User: Here are the sequences.

Target, a bacterial transporter: MLVSLVVQAQESPIQDNSFLIEEAYNQERGVVQHISVFSHLWKSEDWAYKFTQEWPFPGPARHQLSYDIEILKSGEFSGSGMGLGDLSLNYRYQLLGDGTTRVAFAPRLSLLLPTGRAKLGRGLGATAVQANLPLSVVLGERWVMHVNAGTTIAPRARNEFGDRASVTEYNLGHSFVWLAHSRFNVLLETVWEDTASVVGPDKTERSRALFLSPGIRWAHNFRSGLQIVPGLAMPVGVGSKAGERGLVIYLSFEHPYTR

Starting nanobody: QVQLVESGGGLVQAGDSLTLSCAASGRIPSGIALGWFRQHPGKEREFVASIYWASGRAYYADSVKGRFTISRDDVKNMVYLQMNSLKPEDTAVYYCAARDPIRFFNSYFSLYYWGQGTQVTVSS

In silico complex, binder last:
């Protein structure tokens, strides 16, 4: 009786992205994940919805392909500013470790396509290349740390008025995850971004932002292998963005597509 | 956080000139654009002109090019809209606005700050 209960209690840990920070864990062979994220900043008239689908590449689980589709209400002053953002096509390589190891490292390369209308504030107006370097480290039995460092390069980025300039942007960040329960996590994320705005022909202005984002997520596992993970975070601006606050609503579905 | 107060609206005749002023106070973020929008009765706000605070680069709607000039005074923290050769179709409530772009979760957001609006009426 007790032996049967111990065997049945063994479940996989939650292995989703942190909300603002990418975790260094490719999907397992034969498992697909669907992710929906809604984001809003209180002082913005804007919101964003992002859908991501992550597929392990056939064969070894070291390769992952994914894409992001975004729908957003941009900062246009008209009453009808909702539309498609820039499509992202992503490749992540599990260079070191995986979701079962103490250390994991999974560099990602992305192609951002100018499917968003830059005139309406919904995109970069140019094809961009993005790289991110997620590192994940298990810290004892109840803690996991995730670190990101990345860059985005858009050589012909466009503002809403039609001026173009080359932009290079950077991000650094960290997620600290408390494994309070096998199906419940408390997260604290810190994201620093060094971004550029096109302010004239071949002219940019840099802006830096720092956000601190507490959050929670929980999981429900079904016998079929389906896992559902809702989550909620409340980012707050720090320093130059003090007074900014937001809401992130997260929902993912992860399931086998082979048995 | 930037705060905006408009002034200078009023009633004028077609062909006259008018200068709108916008006082900006508080912290002015890097990369911010300030500008003017107008709202005709029963219609959505429309873009008139903007200026990037840092570069001084100005932009104009086609309907006002050559007649309107936007400028700024970084000592007084003022943005001006010089409106020349006014037409009855320029009649609207004019709003000073600030746009502070921000990236969040790989999405492009804009933080908007609006003035109270000032009425401009152009009679024939």
């Amino acid at each position: 009786m007790l032996v049967s209960l111990v065997v049945q209690a063994q479940e996989s840990p939650i292995q989703d992205n942190s909300f603002l920070i990418e975790e260094a864990y490719n999907q397992e062979r034969g498992v697909v994940q669907h992710i929906s994220v809604f984001s809003h900043l209180w002082k913005s008239e804007d919101w964003a919805y992002k859908f991501t689908q992550e597929w392990p590449f056939p064969g070894p689980a070291r390769h992952q392909l994914s894409y992001d589709i975004e729908i957003l209400k941009s900062g246009e002053f008209s009453g009808s500013g909702m539309g498609l953002g820039d499509l992202s096509l992503n490749y992540r390589y599990q260079l070191l470790g995986d979701g079962t190891t103490r250390v994991a490292f999974a560099p990602r390369l992305s192609l951002l396509l100018p499917t968003g209308r830059a005139k309406l504030g919904r995109g970069l107006g140019a094809t961009a290349v993005q790289a991110n370097l997620p590192l994940s480290v298990v810290l004892g039995e109840r803690w996991v740390m995730h670190v990101n460092a990345g860059t985005t390069i858009a050589p012909r980025a466009r503002n809403e008025f039609g001026d173009r300039a080359s932009v290079t942007e950077y991000n650094l960040g960290h997620s600290f995850v408390w494994l309070a329960h096998s199906r419940f996590n408390v997260l604290l994320e810190t994201v620093w971004e060094d971004t550029a705005s096109v302010v004239g022909p071949d002219k940019t202005e840099r802006s830096r932002a720092l956000f601190l984002s507490p959050g929670i997520r929980w999981a429900h596992n079904f016998r079929s292998g389906l896992q559902i993970v809702p989550g909620l975070a409340m980012p707050v601006g720090v320093g130059s963005k003090a007074g900014e606050r937001g809401l992130v609503i997260y929902l993912s579905f992860e399931h086998p597509y082979t048995r | 956080q930037v705060q905006l107060v408009e002034s200078g609206g009023g009633l004028v005749q077609a062909g006259d000139s008018l200068t709108l002023s916008c006082a900006a106070s508080g912290r002015i973020p890097s990369g911010i654009a300030l500008g003017w929008f107008r709202q005709h009765p029963g219609k959505e706000r429309e873009f008139v002109a903007s200026i990037y605070w840092a570069s001084g680069r100005a932009y104009y709607a086609d309907s006002v090019k050559g007649r309107f000039t936007i400028s700024r005074d970084d000592v007084k923290n003022m943005v001006y809209l010089q409106m020349n050769s006014l037409k009855p179709e320029d009649t609207a409530v004019y709003y000073c606005a600030a746009r502070d772009p921000i990236r969040f979760f790989n999405s492009y957001f804009s933080l908007y700050y609006w003035g109270q609006g000032t009425q401009v009426t152009v009679s024939s």

Where do they meet?

Reply: All structures and affinity changes here come from computer predictions, not laboratory measurements. Numbering is sequential along each chain, not an antibody scheme. The binder's CDR3 lies against target strands and loops around Leu20, Leu41 and Phe77, while CDR2 meets target Phe161 and Val199.

User: What do S30G and S110A do? Binder Ser30 grazes target Glu205, and Ser110's backbone hydrogen-bonds to target Asp46.

Reply: Affinity is expected to stay about the same, so the starting design remains the current lead. Gly30 still brushes Glu205, and Ala110 keeps the backbone bond, which needs no hydroxyl.

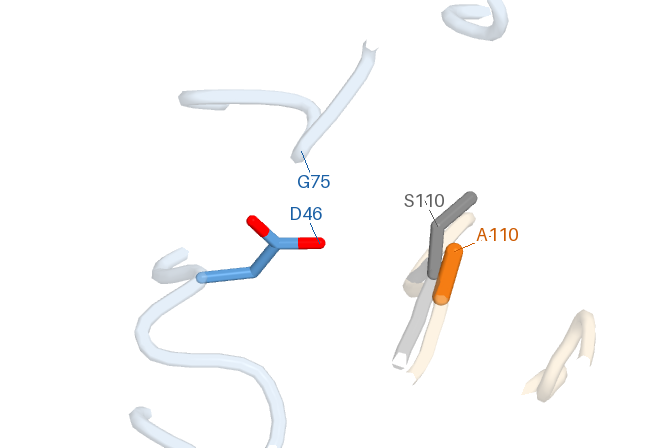
S110A beside target Asp46 and Gly75, with the old side chain gray, the new one orange and target residues blue. Only one of the repeated predictions is pictured each time, with dashes for its possible hydrogen bonds; the text follows the consensus of the predictions, so the two can differ.

User: And I102W with F104N? Ile102 touches target Lys241, while Phe104 sits among target Leu20, Leu41, Phe211, Pro235 and Val248.

Reply: This variant is expected to reduce affinity sharply. Trp102 adds target Ala209 and Phe211, but Asn104 keeps only Leu41. A small polar side chain probably leaves that hydrophobic pocket unfilled, though neither edit is isolated.

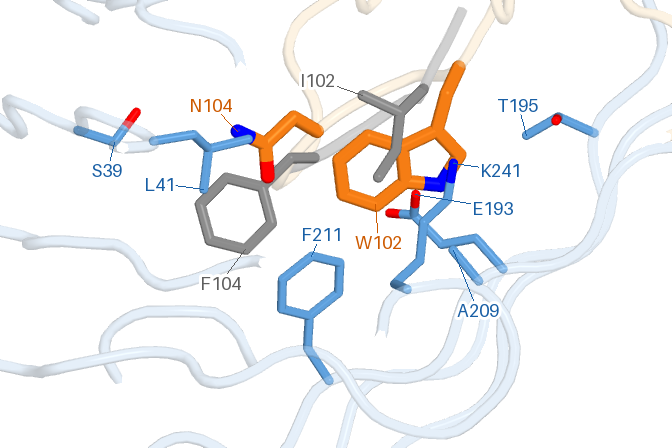
F104N and I102W near target Leu41, Phe211 and Lys241.

User: What about Y52I and R99H? Tyr52 rests on target Phe161 and Val199, and Arg99 forms a salt bridge with target Glu160.

Reply: Together they are expected to reduce affinity. Ile52 loses Phe161, and the shorter, mostly neutral His99 hardly reaches Glu160. Either loss could matter.

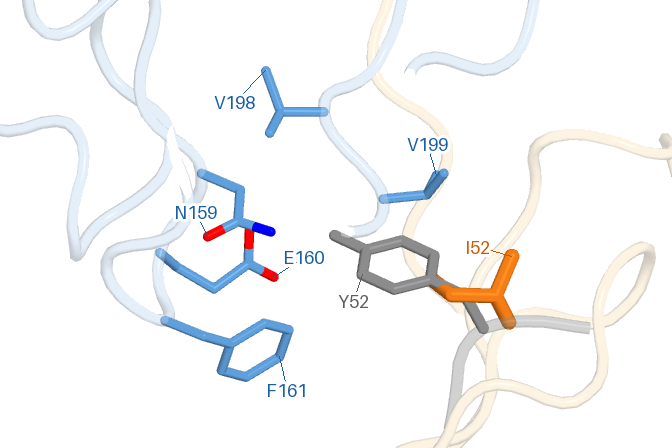
Y52I near target Phe161 and Val199.

User: Take R57L with R99L. Arg57 pairs with target Asp163 and lies along target Val199 to Pro201; Arg99 pairs with Glu160.

Reply: A large reduction in affinity is expected. Both salt bridges go, Leu57 makes only glancing contact, and Leu99 settles on target Phe77. Binder Tyr59 also loses its hydrogen bonds, so the damage may spread through CDR2.

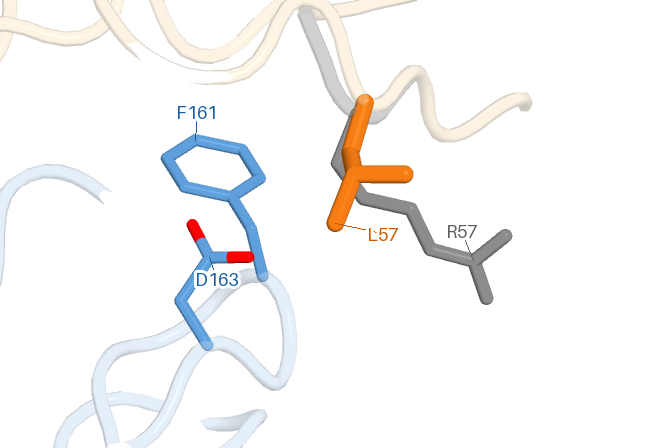
R57L near target Phe161 and Asp163, with the old binder overlaid on the new pose.

User: How about Y52H and P101S? Tyr52 spans Phe161 and Val199, while Pro101 only skims target Ser197 and Lys241.

Reply: Affinity is expected to fall steeply. His52 keeps Phe161 but loses Val199, and Ser101 has no stable contact. The smaller ring may cover too little, or CDR3 may miss proline's rigidity.

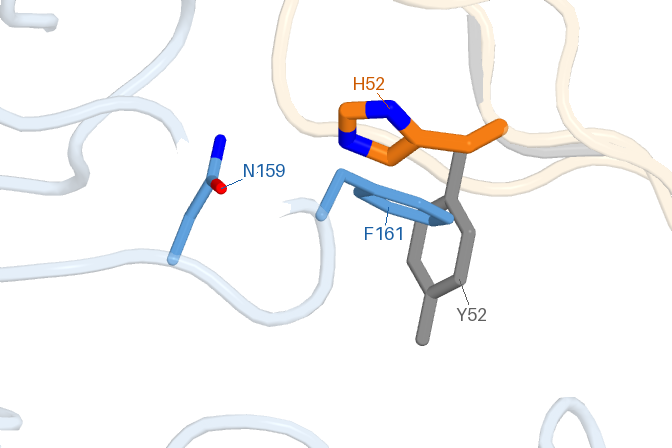
Y52H near target Asn159 and Phe161, with the old binder superimposed on the new pose.

User: What of S30N and R57Y? Ser30 lightly touches target Glu205 to Ser207, and Arg57 makes the Asp163 salt bridge.

Reply: The pair is expected to enhance affinity, and this variant becomes the current lead. Asn30 packs against Glu205 and hydrogen-bonds to target Arg206's backbone. Tyr57 lies against target Gly200, Pro201 and Lys203. The salt bridge thus looks dispensable, perhaps when a broad ring covers this turn.

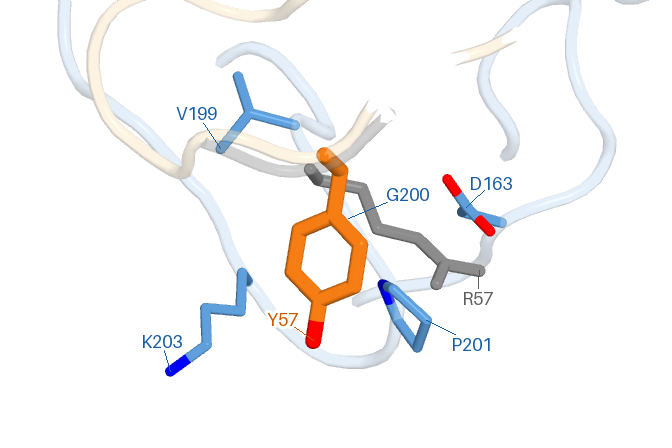
R57Y near target Asp163, Gly200, Pro201 and Lys203.

User: Suppose L111T and Y112F are added. Leu111 now touches target Leu41 and Glu244, and Tyr112 touches target Gly75 and Phe77.

Reply: They are expected to enhance affinity further, and both enter the current lead. Thr111 meets target Lys43 and Ser44, a polar spot that plausibly suits it. Phe112 keeps the ring contacts and adds target Glu76, which also gains a salt bridge from binder Arg99.

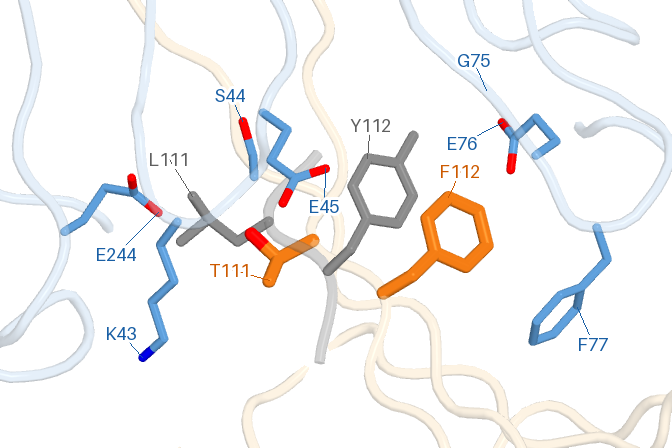
Y112F and L111T near target Lys43, Ser44, Glu76 and Phe77.

User: What happens with Y59R and N106G? Tyr59 contacts target Phe161 and hydrogen-bonds to Asp163; Asn106 grazes target Lys50, Glu70, Gln130 and Glu193.

Reply: The expected effect is reduced affinity. Arg59 keeps Phe161 but, despite its charge, forms no bridge to Asp163. Gly106 just brushes Glu193 and may loosen the loop.

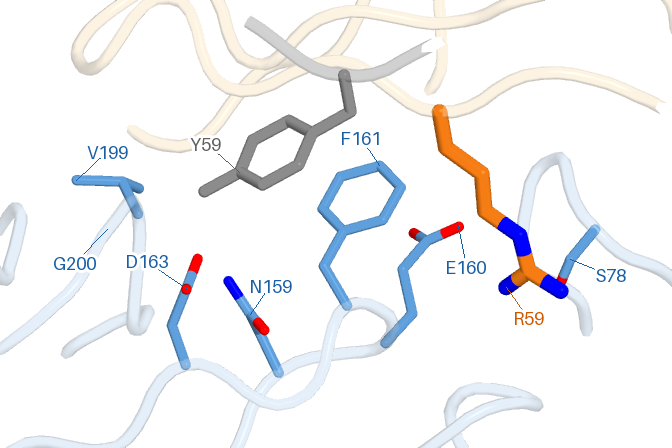
Y59R near target Phe161 and Asp163.

User: Consider R27Y, S50R and Y108D. Arg27 has no stable contact, Ser50 touches target Phe77, and Tyr108 lies on target Gly123 and Leu124, its backbone bonded to target Ser74.

Reply: This combination is expected to reduce affinity. Tyr27 stays free, Arg50 pairs with target Glu76, and Asp108 hydrogen-bonds to Gly123's backbone. Binder Ala33 and Tyr52 lose contacts, so the bulky arginine may crowd them, but the edits can't be separated.

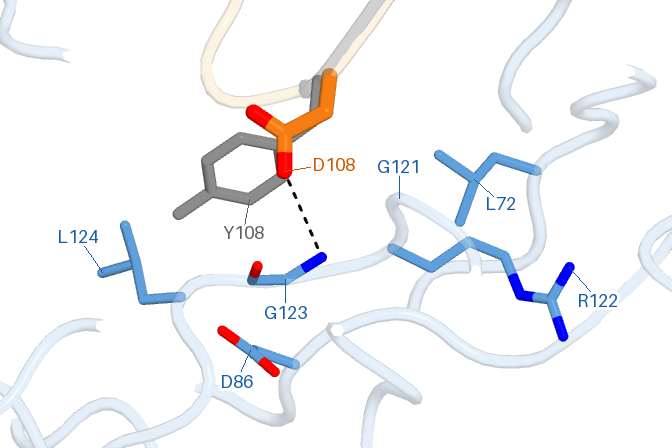
Y108D near target Leu72, Gly123 and Leu124.

User: And L34K with F104R? Leu34 hardly meets target Phe77, while Phe104 occupies the hydrophobic pocket.

Reply: These are expected to reduce affinity greatly. The binder has no reliably predicted placement, so new contacts can't be read. A charge would probably suit neither the pocket nor position 34, which usually faces a nanobody's core.

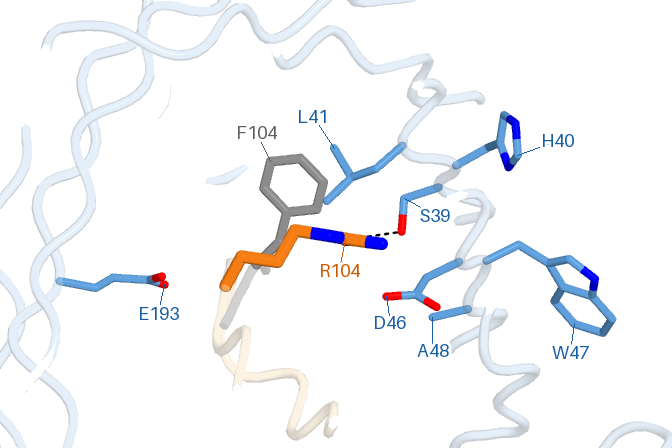
F104R with target Ser39, Leu41 and Trp47.

User: What do R103Y and S107Y change? Arg103 pairs with target Glu169 and touches target Thr195; Ser107 hydrogen-bonds to target Glu70.

Reply: Little change in affinity is expected, so the current lead stands. Tyr103 rests on target Glu193 and Thr195, and Tyr107 on target Ala48, Glu70 and Leu72. Added packing may offset the lost polar bonds.

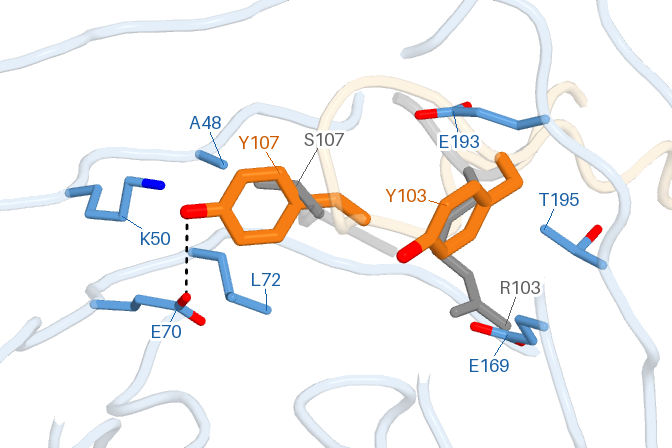
R103Y and S107Y near target Glu70, Leu72, Glu169 and Thr195.

User: How do Y52L, I102M and F105S fare? Tyr52 now also hydrogen-bonds to target Asn159, Ile102 sits loosely by target Phe211, and Phe105 covers target Phe19, Leu20 and Val37.

Reply: Affinity is expected to drop. Met102 packs more closely, but Leu52 retains only Val199, and Ser105 only a backbone bond to target Lys50. Lost coverage at 52 or 105 probably outweighs the gain.

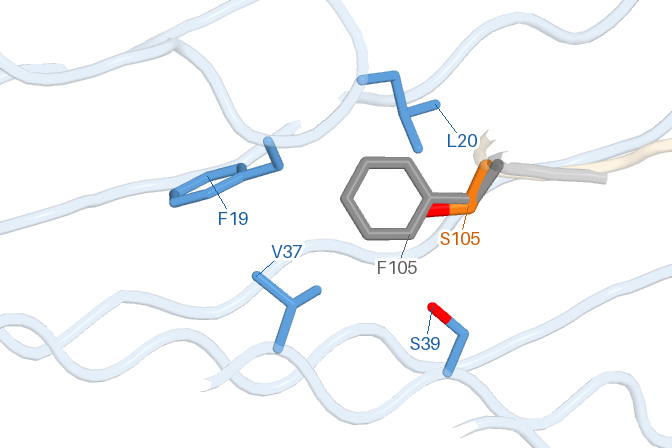
F105S near target Phe19, Leu20 and Val37.

User: What about R27L and G31K? Arg27 makes no lasting contact, and Gly31 skims target Ser197 and Glu205.

Reply: They are expected to leave affinity essentially unchanged. Leu27 remains free. Lys31 reaches target Ser207 but approaches the like charge of target Lys241, which may cancel any benefit.

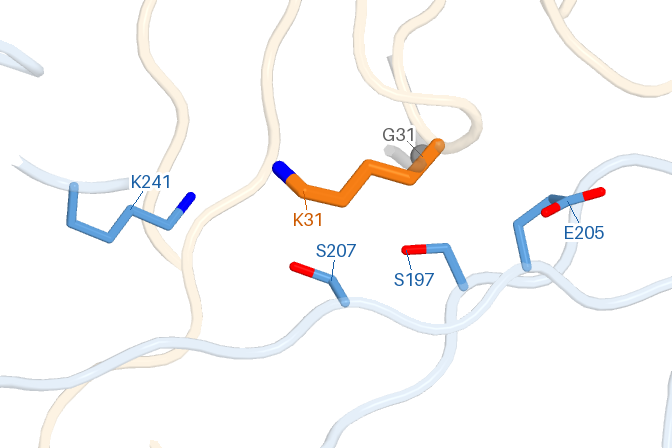
G31K near target Ser207 and Lys241.

User: Take Y52N, N106S and F112M. Tyr52 links target Asn159, Phe161 and Val199, Asn106 is loosely placed, and Phe112 covers target Gly75 to Phe77.

Reply: Expect a large reduction in affinity. Ser106 gains a backbone bond to target Glu193, but Asn52 keeps only Phe161 and Met112 only Phe77. Removing both rings likely costs too much packing.

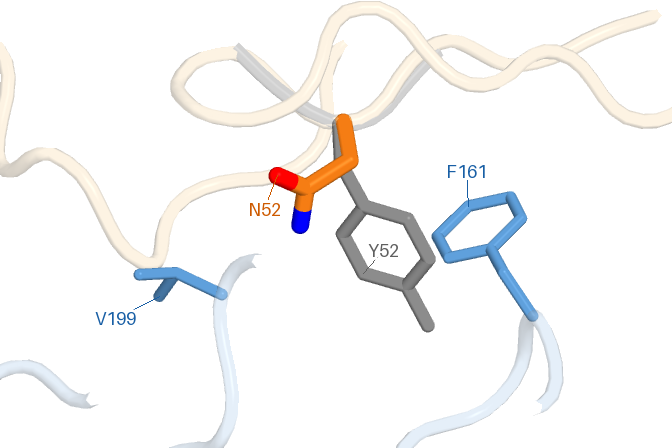
Y52N near target Phe161 and Val199, with the old binder overlaid on the new pose.

User: And Y108S with Y113Q? Tyr108 lies on target Gly123 and Leu124, and Tyr113 touches target Lys43.

Reply: Expected affinity holds about level. Ser108 makes only faint contacts and Gln113 no stable ones, suggesting neither ring is essential. The earlier Y108D variant may therefore suffer from its charge or its companion edits.

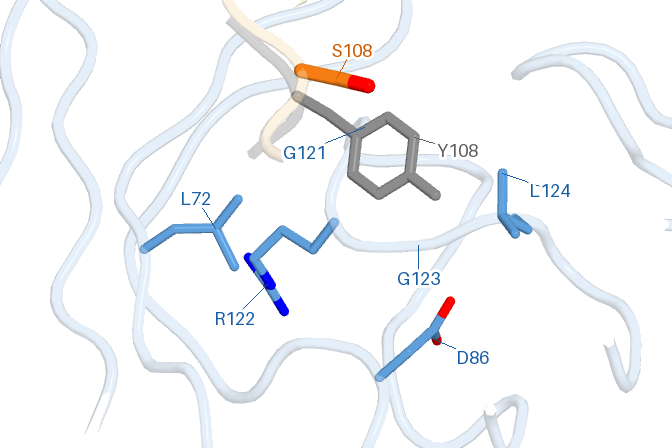
Y108S near target Leu72, Gly123 and Leu124.

User: What of Y52I, R103V and N106W? Tyr52 spans Phe161 and Val199, Arg103 pairs with Glu169, and Asn106 grazes Gln130.

Reply: The variant is expected to reduce affinity substantially. Ile52 keeps only Val199, Val103 only Thr195, and Trp106 packs against target Gln130 and Asn171. Binder Ala33, Phe47 and Ser50 all lose target Phe77, hinting at a wider shift.

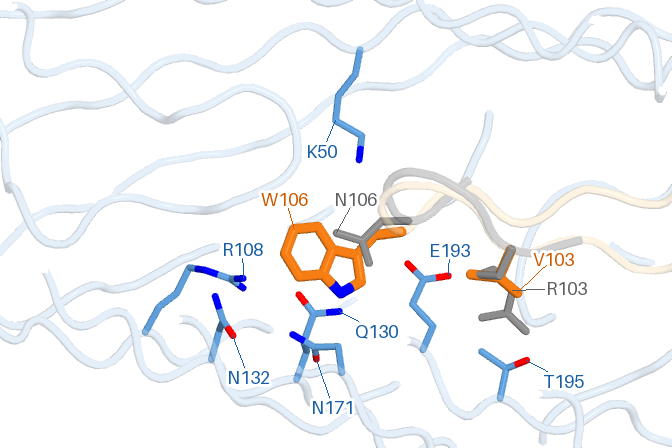
N106W and R103V near target Gln130, Asn171 and Thr195.

User: How about A54S, F105K and F109Y? Ala54 touches target Glu205, Phe105 covers target Phe19, Leu20 and Val37, and Phe109 lies on target Leu41 and Asp46 to Ala48.

Reply: Enhanced affinity is expected, making this the current lead. Ser54 adds a hydrogen bond to Glu205, and Tyr109 keeps most of the ring contacts. Lys105 hydrogen-bonds to Phe19's backbone while still packing against Leu20 and Val37, probably through the long carbon chain serine lacks. No single edit can take the credit.

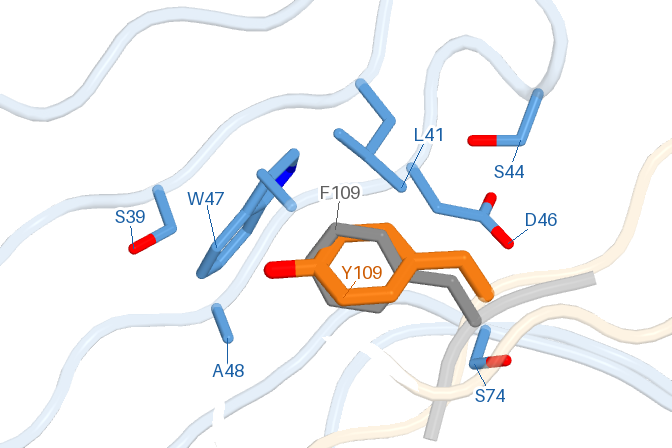
F109Y near target Leu41, Asp46 and Trp47.

User: Which design comes out best overall?

Reply: That variant, carrying S30N, A54S, R57Y, F105K, F109Y, L111T and Y112F. Its interface is confidently predicted, and it is expected to enhance affinity greatly over the start.

Its sequence: QVQLVESGGGLVQAGDSLTLSCAASGRIPNGIALGWFRQHPGKEREFVASIYWSSGYAYYADSVKGRFTISRDDVKNMVYLQMNSLKPEDTAVYYCAARDPIRFKNSYYSTFYWGQGTQVTVSS

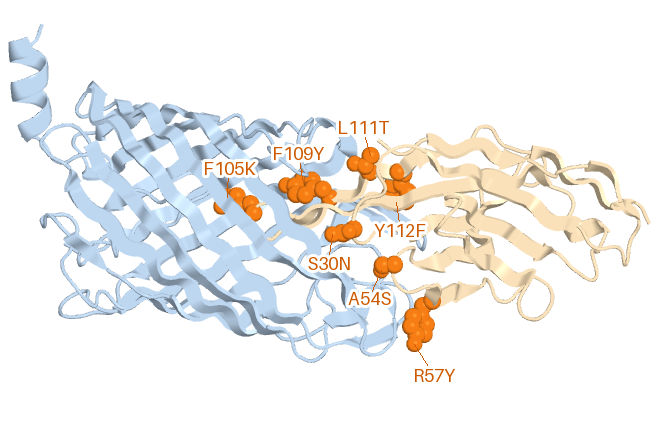
The whole final complex, with the target pale blue, the binder pale orange and changed side chains as orange spheres.

User: So what does this target want from a binder?

Reply: The predictions favor Phe104 in the target's hydrophobic pocket, Tyr52 across target Phe161 and Val199, and Tyr59 beside target Asp163. They also favor Arg99 between target Glu76 and Glu160, aromatic rings at binder positions 57, 109 and 112, and a long side chain at 105 over target Leu20 and Val37. Small polar residues at binder positions 30, 54 and 111 appear to suit the edges, while 27, 108, 110 and 113 tolerate some change.

Because the edits come in groups, each preference is an inference. The predictions argue against polar or charged residues at 104, smaller replacements for Tyr52, removing Arg99, and adding a charge merely because an opposite one lies nearby.